# Recognizing a mixed polar and hydrophobic surface on a bacterial phosphohexomutase domain

A surface that mixes charges, exposed backbone and hydrocarbon asks a binder to cover the nonpolar patches while replacing the water it strips from the polar ones. This site, on a bacterial alpha-D-phosphohexomutase C-terminal domain-containing protein, sets a strand with acidic and basic side chains beside a leucine-bearing helix. The binder is a nanobody.

Target sequence: MVKLDRRPSQLLNLLFSKVGAHYYDRIDTPFEGDRKSRENRIRSANPQTLGDLKVIQLDETDGFKFSLEDGGWLLIRFSGTEPIIRVYTETMHQDRVLTILEDGLRIAGLK

Starting nanobody: DVQLVESGGGLVQPGGSLRLSCAASESIFSGYLMAWYRQGPGEQRELVAVIFRNGGTLYADSVKGRFTISRDNAKNMVYLLMSNLRPEDTAVYYCNRNAEKPWGQGTQVTVSS

Modelled complex:
Amino acid sequence: MVKLDRRPSQLLNLLFSKVGAHYYDRIDTPFEGDRKSRENRIRSANPQTLGDLKVIQLDETDGFKFSLEDGGWLLIRFSGTEPIIRVYTETMHQDRVLTILEDGLRIAGLK
Amino acid sequence: DVQLVESGGGLVQPGGSLRLSCAASESIFSGYLMAWYRQGPGEQRELVAVIFRNGGTLYADSVKGRFTISRDNAKNMVYLLMSNLRPEDTAVYYCNRNAEKPWGQGTQVTVSS
Repeated sequence: MVKLDRRPSQLLNLLFSKVGAHYYDRIDTPFEGDRKSRENRIRSANPQTLGDLKVIQLDETDGFKFSLEDGGWLLIRFSGTEPIIRVYTETMHQDRVLTILEDGLRIAGLK
Repeated sequence: DVQLVESGGGLVQPGGSLRLSCAASESIFSGYLMAWYRQGPGEQRELVAVIFRNGGTLYADSVKGRFTISRDNAKNMVYLLMSNLRPEDTAVYYCNRNAEKPWGQGTQVTVSS
């Protein structure tokens, strides 16, 4: 029994943290100023963490997508037709959704 | 089609308080975040406050500690309680789900002595 540090319920919880419940939210907000200048701010922010989760990588293929250590992400995208920035997150930590979004707004200069 | 109607604005002296209301035509608030935005003279709309589905809140730094967003899902209402108002809070205030068109008419808040 001591050799089994992970009981069946603990193993099931670990699986859920990797493949199970996902917590998603999004906030859209107008922004003032030059889009290119705002994009440069986001690109140069180089956050080490978002919502206290380590940032693994930044993908700029379609907006600014920051991959997080829990398998989640933060995405900052500009609207093609309106002066609107969209900030999205998905994470397996429900209690971090708010802080990840807040951090995304901050690095975009919208908080 | 859901309609959002803002009300409760008015003329108030610096240091005063107002409570804004946002009424929805149907029960949508429990499934969605709701937000207040504002547009000052000659400016674009900016985010003011957000209330998330789970009741969590987020505020612009300029209003944190002075404004409180809340909602009553049973009444399809979102509120913004504004305290210690300052002239720079003068704006048309809008509620919205995701900054999506069409915007409501908004409600004017004017802070002036």

All structures and outcomes here come from computational assessment of the interface, with nothing measured in the laboratory. Numbering is sequential along each chain and follows no antibody scheme.

In the starting design, the binder's Arg53, in CDR2, forms a salt bridge with Asp25 of the target strand, while Phe52 and Leu58 lie against the helix. In CDR3, Asn98 and Ala99 rest on target Asp28, whose backbone is hydrogen-bonded to framework Tyr37.

## The loops facing the strand and helix

The first mutant combines p.Leu33Phe and p.Thr57Phe and is a far poorer predicted binder than the starting design. Originally, Leu33 in CDR1 grazes target Asp25, Arg26 and Ile27, and Thr57 in CDR2 just reaches target Leu98. With both rings present, the model finds no dependable binding geometry. Light contact may not mean spare room for an aromatic group, although neither swap can be blamed alone.

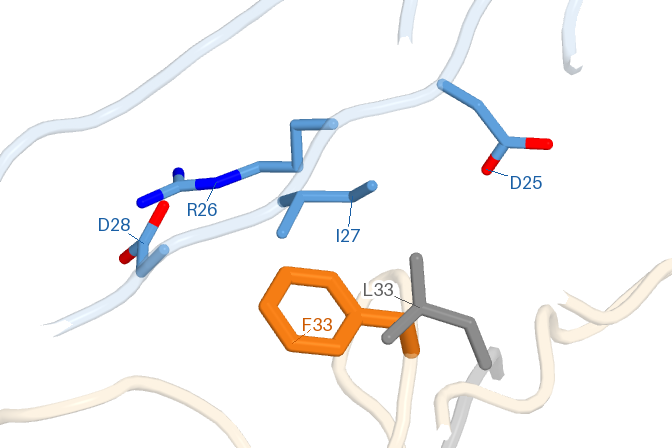
The p.Leu33Phe swap, with the old side chain in gray, the new one in orange, and target Asp25, Arg26, Ile27 and Asp28 in blue. In every panel, a dashed line is a polar contact in that particular model; some don't hold up in repeat predictions, and the text doesn't count them.

Pairing p.Phe52Tyr with p.Asn98Leu makes the nanobody far less likely to bind, by the model. Phe52 lies against target Asp25, Leu98 and Leu101, and Asn98 against Asp28, but the mutant cannot be placed reliably. A hydroxyl beside leucines and a hydrocarbon beside a carboxylate are both plausible mismatches. The starting design stays.

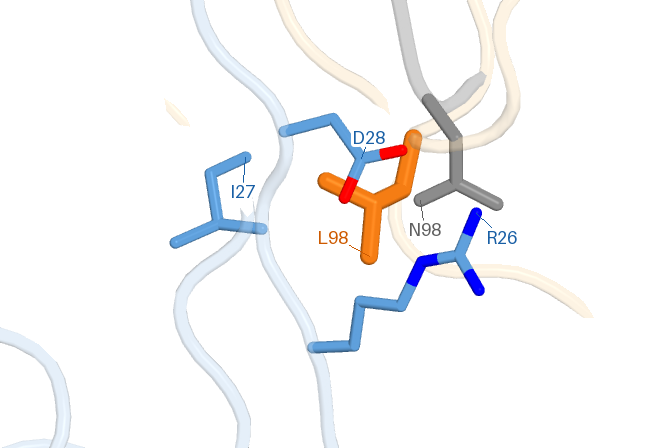
The p.Asn98Leu swap, laid onto the earlier design's pose, near target Arg26, Ile27 and Asp28.

With p.Phe52Leu and p.Ala99Tyr, the mutant is a better predicted binder. Leu52 keeps the hydrophobic contact with target Leu98 and Leu101 and gives up the ring's contact with Asp25. Where Ala99 reaches only target Asp28, Tyr99 extends to Pro30 and Ile84, nonpolar surfaces well suited to a ring. Framework Arg45 and Leu47 lose their contacts with target Pro30 and Ile27, respectively. Either swap could supply the gain, and both enter the best design so far.

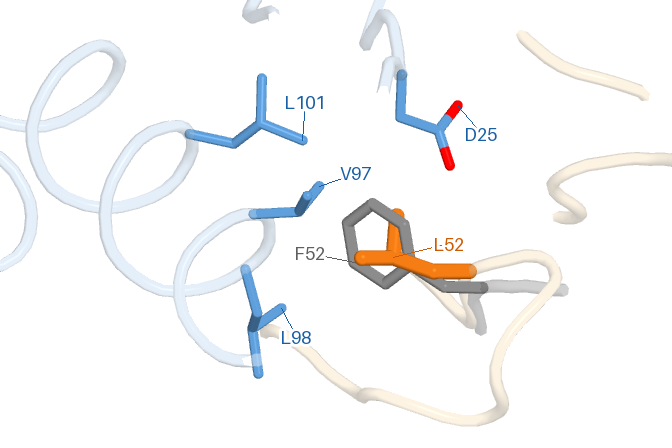
The p.Phe52Leu swap among target Asp25, Val97, Leu98 and Leu101.

## CDR2 and its surroundings

The swap p.Tyr59Leu leaves the design about as likely to bind, by the model. Either residue hydrogen-bonds to target Lys111 through its own backbone, which probably explains why exchanging the side chain matters so little. Tyr59 is retained.

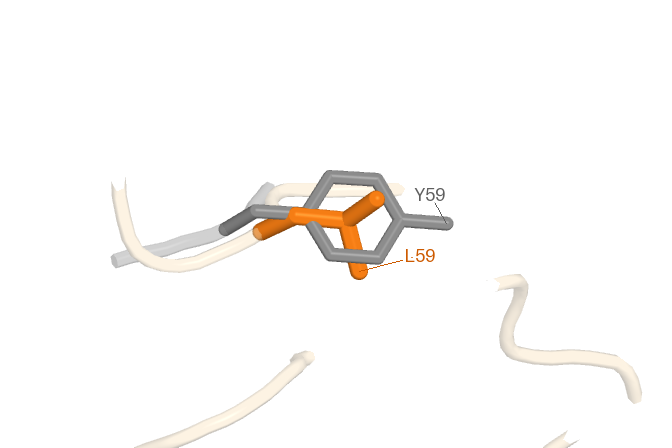
The p.Tyr59Leu swap, with no target residue close enough to be drawn.

Introducing p.Arg53Tyr gives a far poorer predicted binder. Arg53 pairs its positive charge with target Asp25 and hydrogen-bonds to the backbone of target Tyr24, whereas the tyrosine mutant has no convincing placement. A neutral, rigid ring cannot reproduce the salt bridge, which suggests that these polar contacts help anchor CDR2.

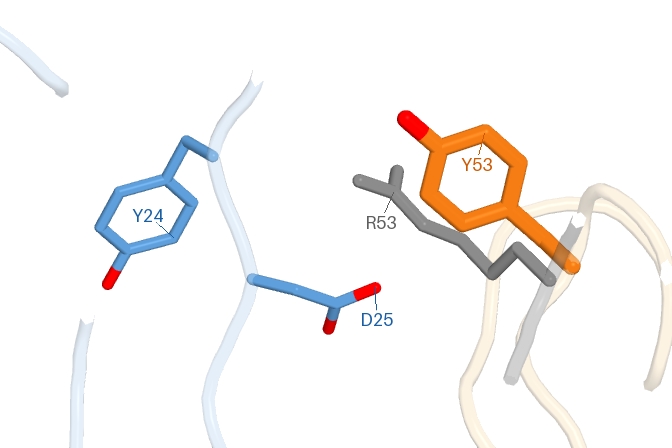
The p.Arg53Tyr swap beside target Tyr24 and Asp25.

A mutant carrying p.Tyr32Gln, p.Thr57Ile and p.Glu100Asp is more likely to bind, by the model. The swapped residues' own contacts do not explain this: positions 32 and 100 make no lasting contact before or after, and Ile57 skims target Leu98 as threonine does.

The differences appear elsewhere. Binder Arg53 trades its hydrogen bond to target Tyr24 for packing and a backbone hydrogen bond with Asp25, and binder Asn54 now bonds to the backbone of target Gln94. Binder Gln44 leaves target Glu32, and binder Lys101 loses its salt bridge to target Glu82. The loops may have settled differently, and all three swaps are carried forward.

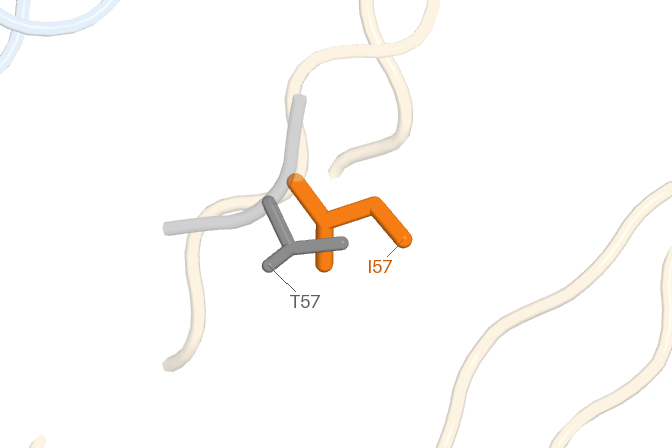
The p.Thr57Ile swap, with no target residue near enough to appear.

Restoring the original ring with p.Leu52Phe yields a far poorer predicted binder. In the best design so far, Leu52 fits between Asp25 and Ile27 of the target strand and Leu98 and Leu101 of the helix. With phenylalanine, no reliable complex emerges. The starting design shows that a ring can be housed here, but this isolated swap suggests that the smaller, branched leucine now fits better.

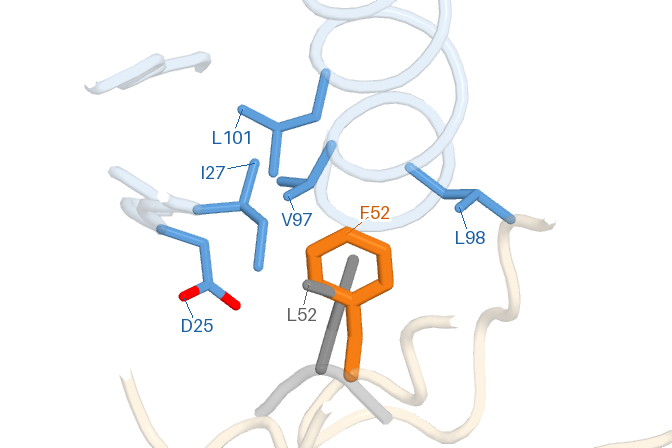
The p.Leu52Phe swap with target Asp25, Ile27, Val97, Leu98 and Leu101.

Together, p.Leu52Ser, p.Leu58Tyr and p.Asn98Pro make a mutant that is much less likely to bind, by the model. Before the swaps, Leu52 spans strand and helix, Leu58 meets target Leu98, Glu102, Leu105 and Lys111, and Asn98 hydrogen-bonds to the backbone of target Arg26 and Asp28. Afterwards, the binding geometry is uncertain. Serine removes hydrophobic surface, tyrosine adds bulk, and proline removes hydrogen-bond donors while constraining the loop. Any of these could be responsible.

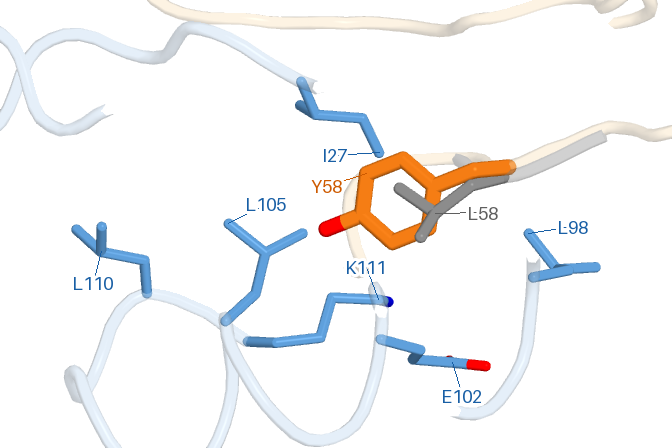
The p.Leu58Tyr swap, laid onto the earlier design's pose, with target residues including Leu98, Glu102, Leu105 and Lys111.

## Along the charged strand

The single swap p.Leu33Thr produces a far better predicted binder. Leu33 only brushes target Asp25 and Arg26, whereas Thr33 hydrogen-bonds to Asp25. A small hydroxyl-bearing residue probably compensates the carboxylate for lost water in a way that leucine cannot. Binder Asn98 also rearranges, giving up its bonds to the strand backbone and its packing against Asp28 to lie along target Arg26. Thr33 joins the best design so far.

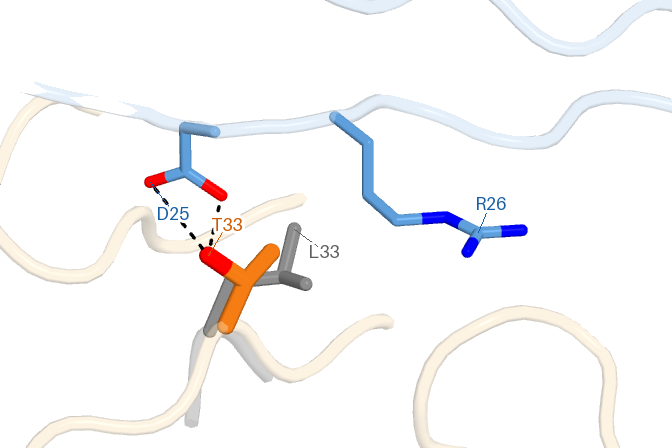
The p.Leu33Thr swap next to target Asp25 and Arg26.

After p.Tyr99Phe, the nanobody is far less likely to bind, by the model. Tyr99 covers target Asp28, Pro30 and Ile84, but the mutant shifts on the target and Phe99 meets Phe16 instead. Binder Tyr37 loses contact with target Pro30, and binder Val50 and Leu52 part from target Ile27. Only a hydroxyl has been removed. It may help orient the ring on this partly polar patch, though no specific hydrogen bond accounts for the effect.

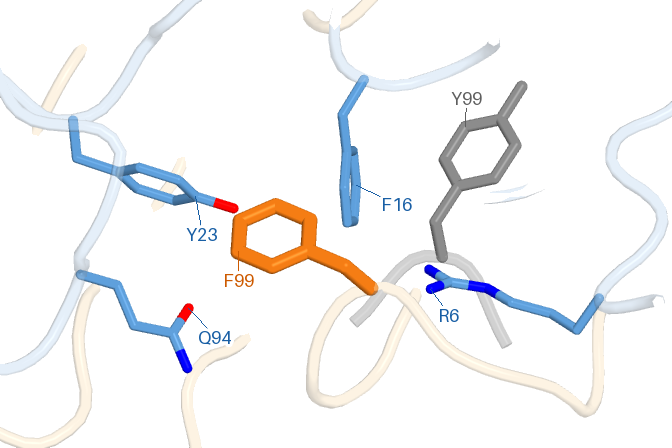
The p.Tyr99Phe swap, with the old binder laid onto the new pose, and target Arg6, Phe16, Tyr23 and Gln94.

The p.Thr33Arg mutant is a much poorer predicted binder. It removes the hydroxyl that bonds to target Asp25, and the model cannot settle on a complex. Although arginine complements aspartate in charge, it may be too long for this space, and it could also be repelled by the neighboring target Arg26.

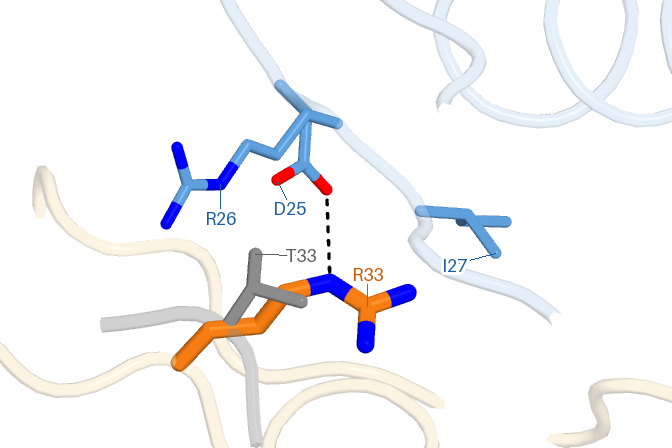
The p.Thr33Arg swap near target Asp25, Arg26 and Ile27.

Combining p.Arg53Gln, p.Gly56His and p.Asn98Phe gives a design far less likely to bind, by the model. In the best design so far, Arg53 holds target Asp25, Gly56 sits at the edge of target Leu98, and Asn98 hydrogen-bonds to target Arg26 and, through its backbone, to Arg86. The mutant has no trustworthy placement. The lost charge, the added bulk at glycine and the missing amide are all possible causes.

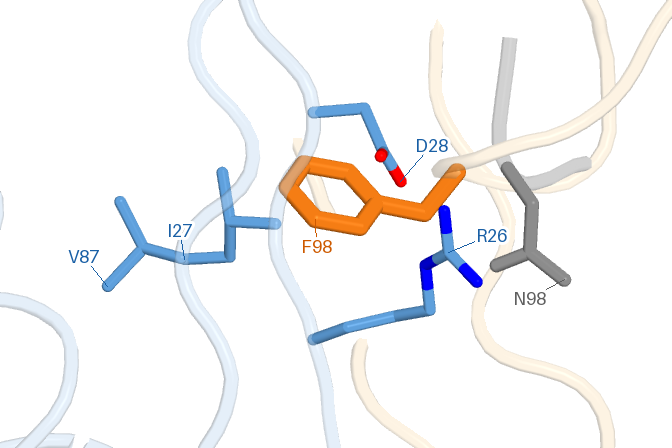
The p.Asn98Phe swap, laid onto the earlier design's pose, with target Arg26, Ile27, Asp28 and Val87.

## The strand–helix junction and the CDR3 contacts

With p.Leu52Phe, p.Asn98Asp and p.Tyr99Val, the result is a far poorer predicted binder. Some new contacts look attractive: Asp98 forms a salt bridge with target Arg26, binder Asp100 forms another with target Arg86, and Thr33 presses against target Asp25. However, Asp98 also lies near the like charge of target Asp28, Phe52 lacks leucine's contact with target Ile27, and Val99 fails to reach target Pro30. The added salt bridges apparently do not repay the repulsion and altered packing.

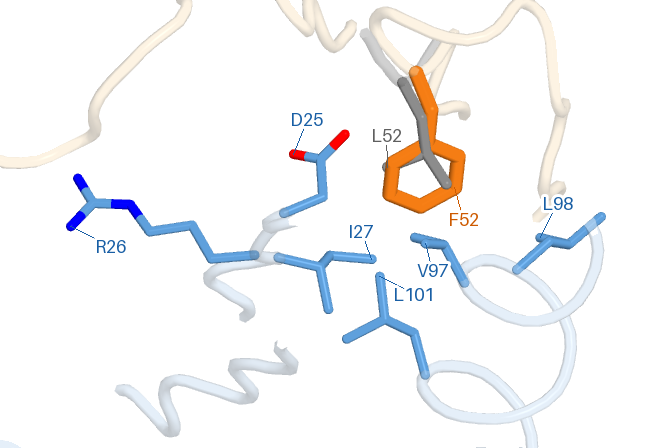
The p.Leu52Phe swap amid target residues including Asp25, Ile27, Leu98 and Leu101.

The pair p.Leu52Met and p.Tyr99Arg leaves the nanobody much less likely to bind, by the model. Leu52 fills the junction and Tyr99 covers target Pro30 and Ile84, while their replacements give no well-defined complex. Long, flexible side chains may match these surfaces less well, even with target Asp28 nearby as a possible partner for arginine.

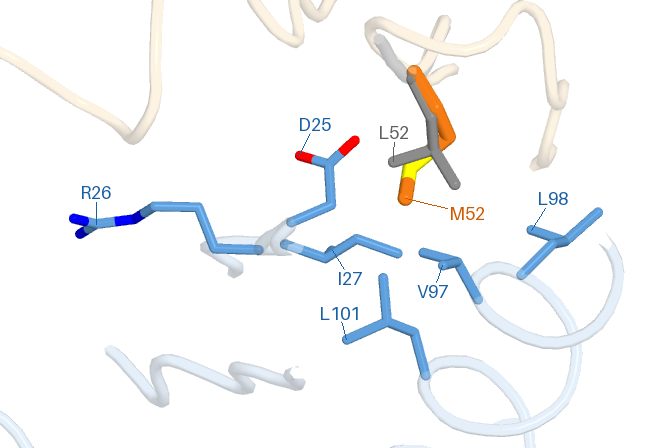
The p.Leu52Met swap, laid onto the earlier design's pose, with target residues including Asp25, Ile27, Leu98 and Leu101.

A mutant with p.Thr33Asp and p.Asn98Trp is a far poorer predicted binder. It replaces the residues that hydrogen-bond to target Asp25 and Arg26, and its position on the target is unresolved. Asp33 would bring a negative charge toward Asp25, and tryptophan may crowd the strand, but the two effects cannot be separated.

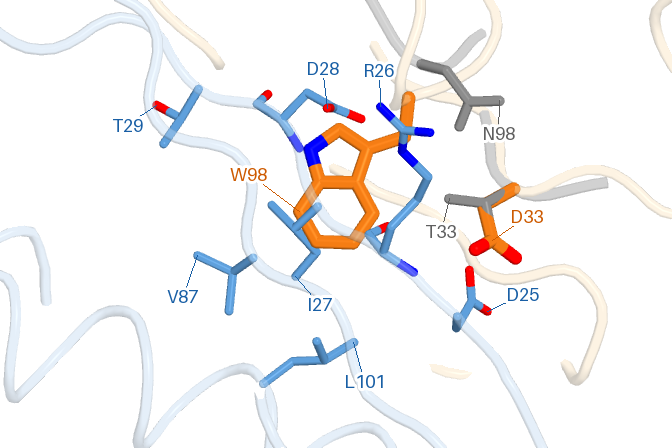
The p.Asn98Trp and p.Thr33Asp swaps, laid onto the earlier design's pose, with target residues including Asp25, Arg26, Ile27 and Asp28.

Making p.Leu52Phe alongside p.Asn98Ser renders the design far less likely to bind, by the model. Phe52 touches the same target residues as leucine, but the short Ser98 loses asparagine's hydrogen bonds and only skirts target Arg26 and Asp28. Binder Tyr37 also loses its contact with target Pro30. The weakened polar contacts may contribute, although phenylalanine at position 52 is already unfavorable as a single swap in an earlier design.

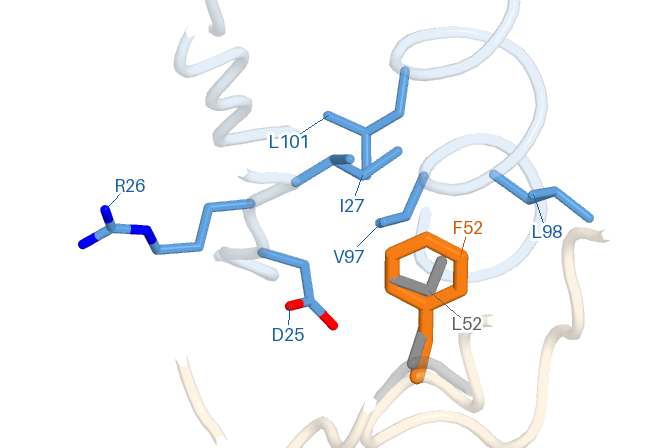
The p.Leu52Phe swap facing target Asp25, Arg26, Ile27, Val97, Leu98 and Leu101.

## The interface as a whole

The best design overall carries p.Tyr32Gln, p.Leu33Thr, p.Phe52Leu, p.Thr57Ile, p.Ala99Tyr and p.Glu100Asp. It is a far better predicted binder than the starting nanobody, and its interface is modelled with confidence.

Final nanobody: DVQLVESGGGLVQPGGSLRLSCAASESIFSGQTMAWYRQGPGEQRELVAVILRNGGILYADSVKGRFTISRDNAKNMVYLLMSNLRPEDTAVYYCNRNYDKPWGQGTQVTVSS

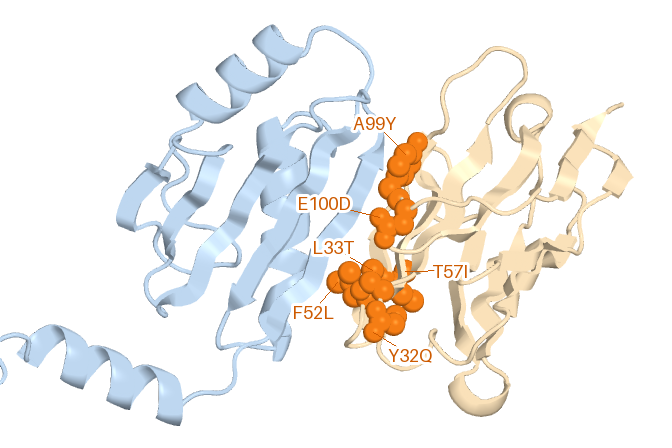
The whole final complex, with the target in pale blue, the binder in pale orange and the side chains that differ from the start as orange spheres.

The predictions favor well-fitted polar partners along the target strand: threonine at binder position 33 and arginine at 53 for Asp25, and asparagine at 98 for Arg26. The case for Asn98 is less direct, because it is never swapped alone. For the nonpolar patches, they favor leucine at 52, between target Ile27 and the helix leucines, and tyrosine, hydroxyl included, at 99 over target Pro30 and Ile84. Binder Tyr37, Asn54 and Asp61 add polar contacts around these positions, while position 59 acts through its backbone and accepts leucine.

The predictions disfavor arginine at 33, tyrosine at 53, and phenylalanine at 52 or 99. Mutants with several swaps also caution against bulky residues at 33 and 98, and against acidic ones that would face the target's aspartates. On this surface, a side chain's size and its fit with all its neighbors appear to matter more than an extra salt bridge.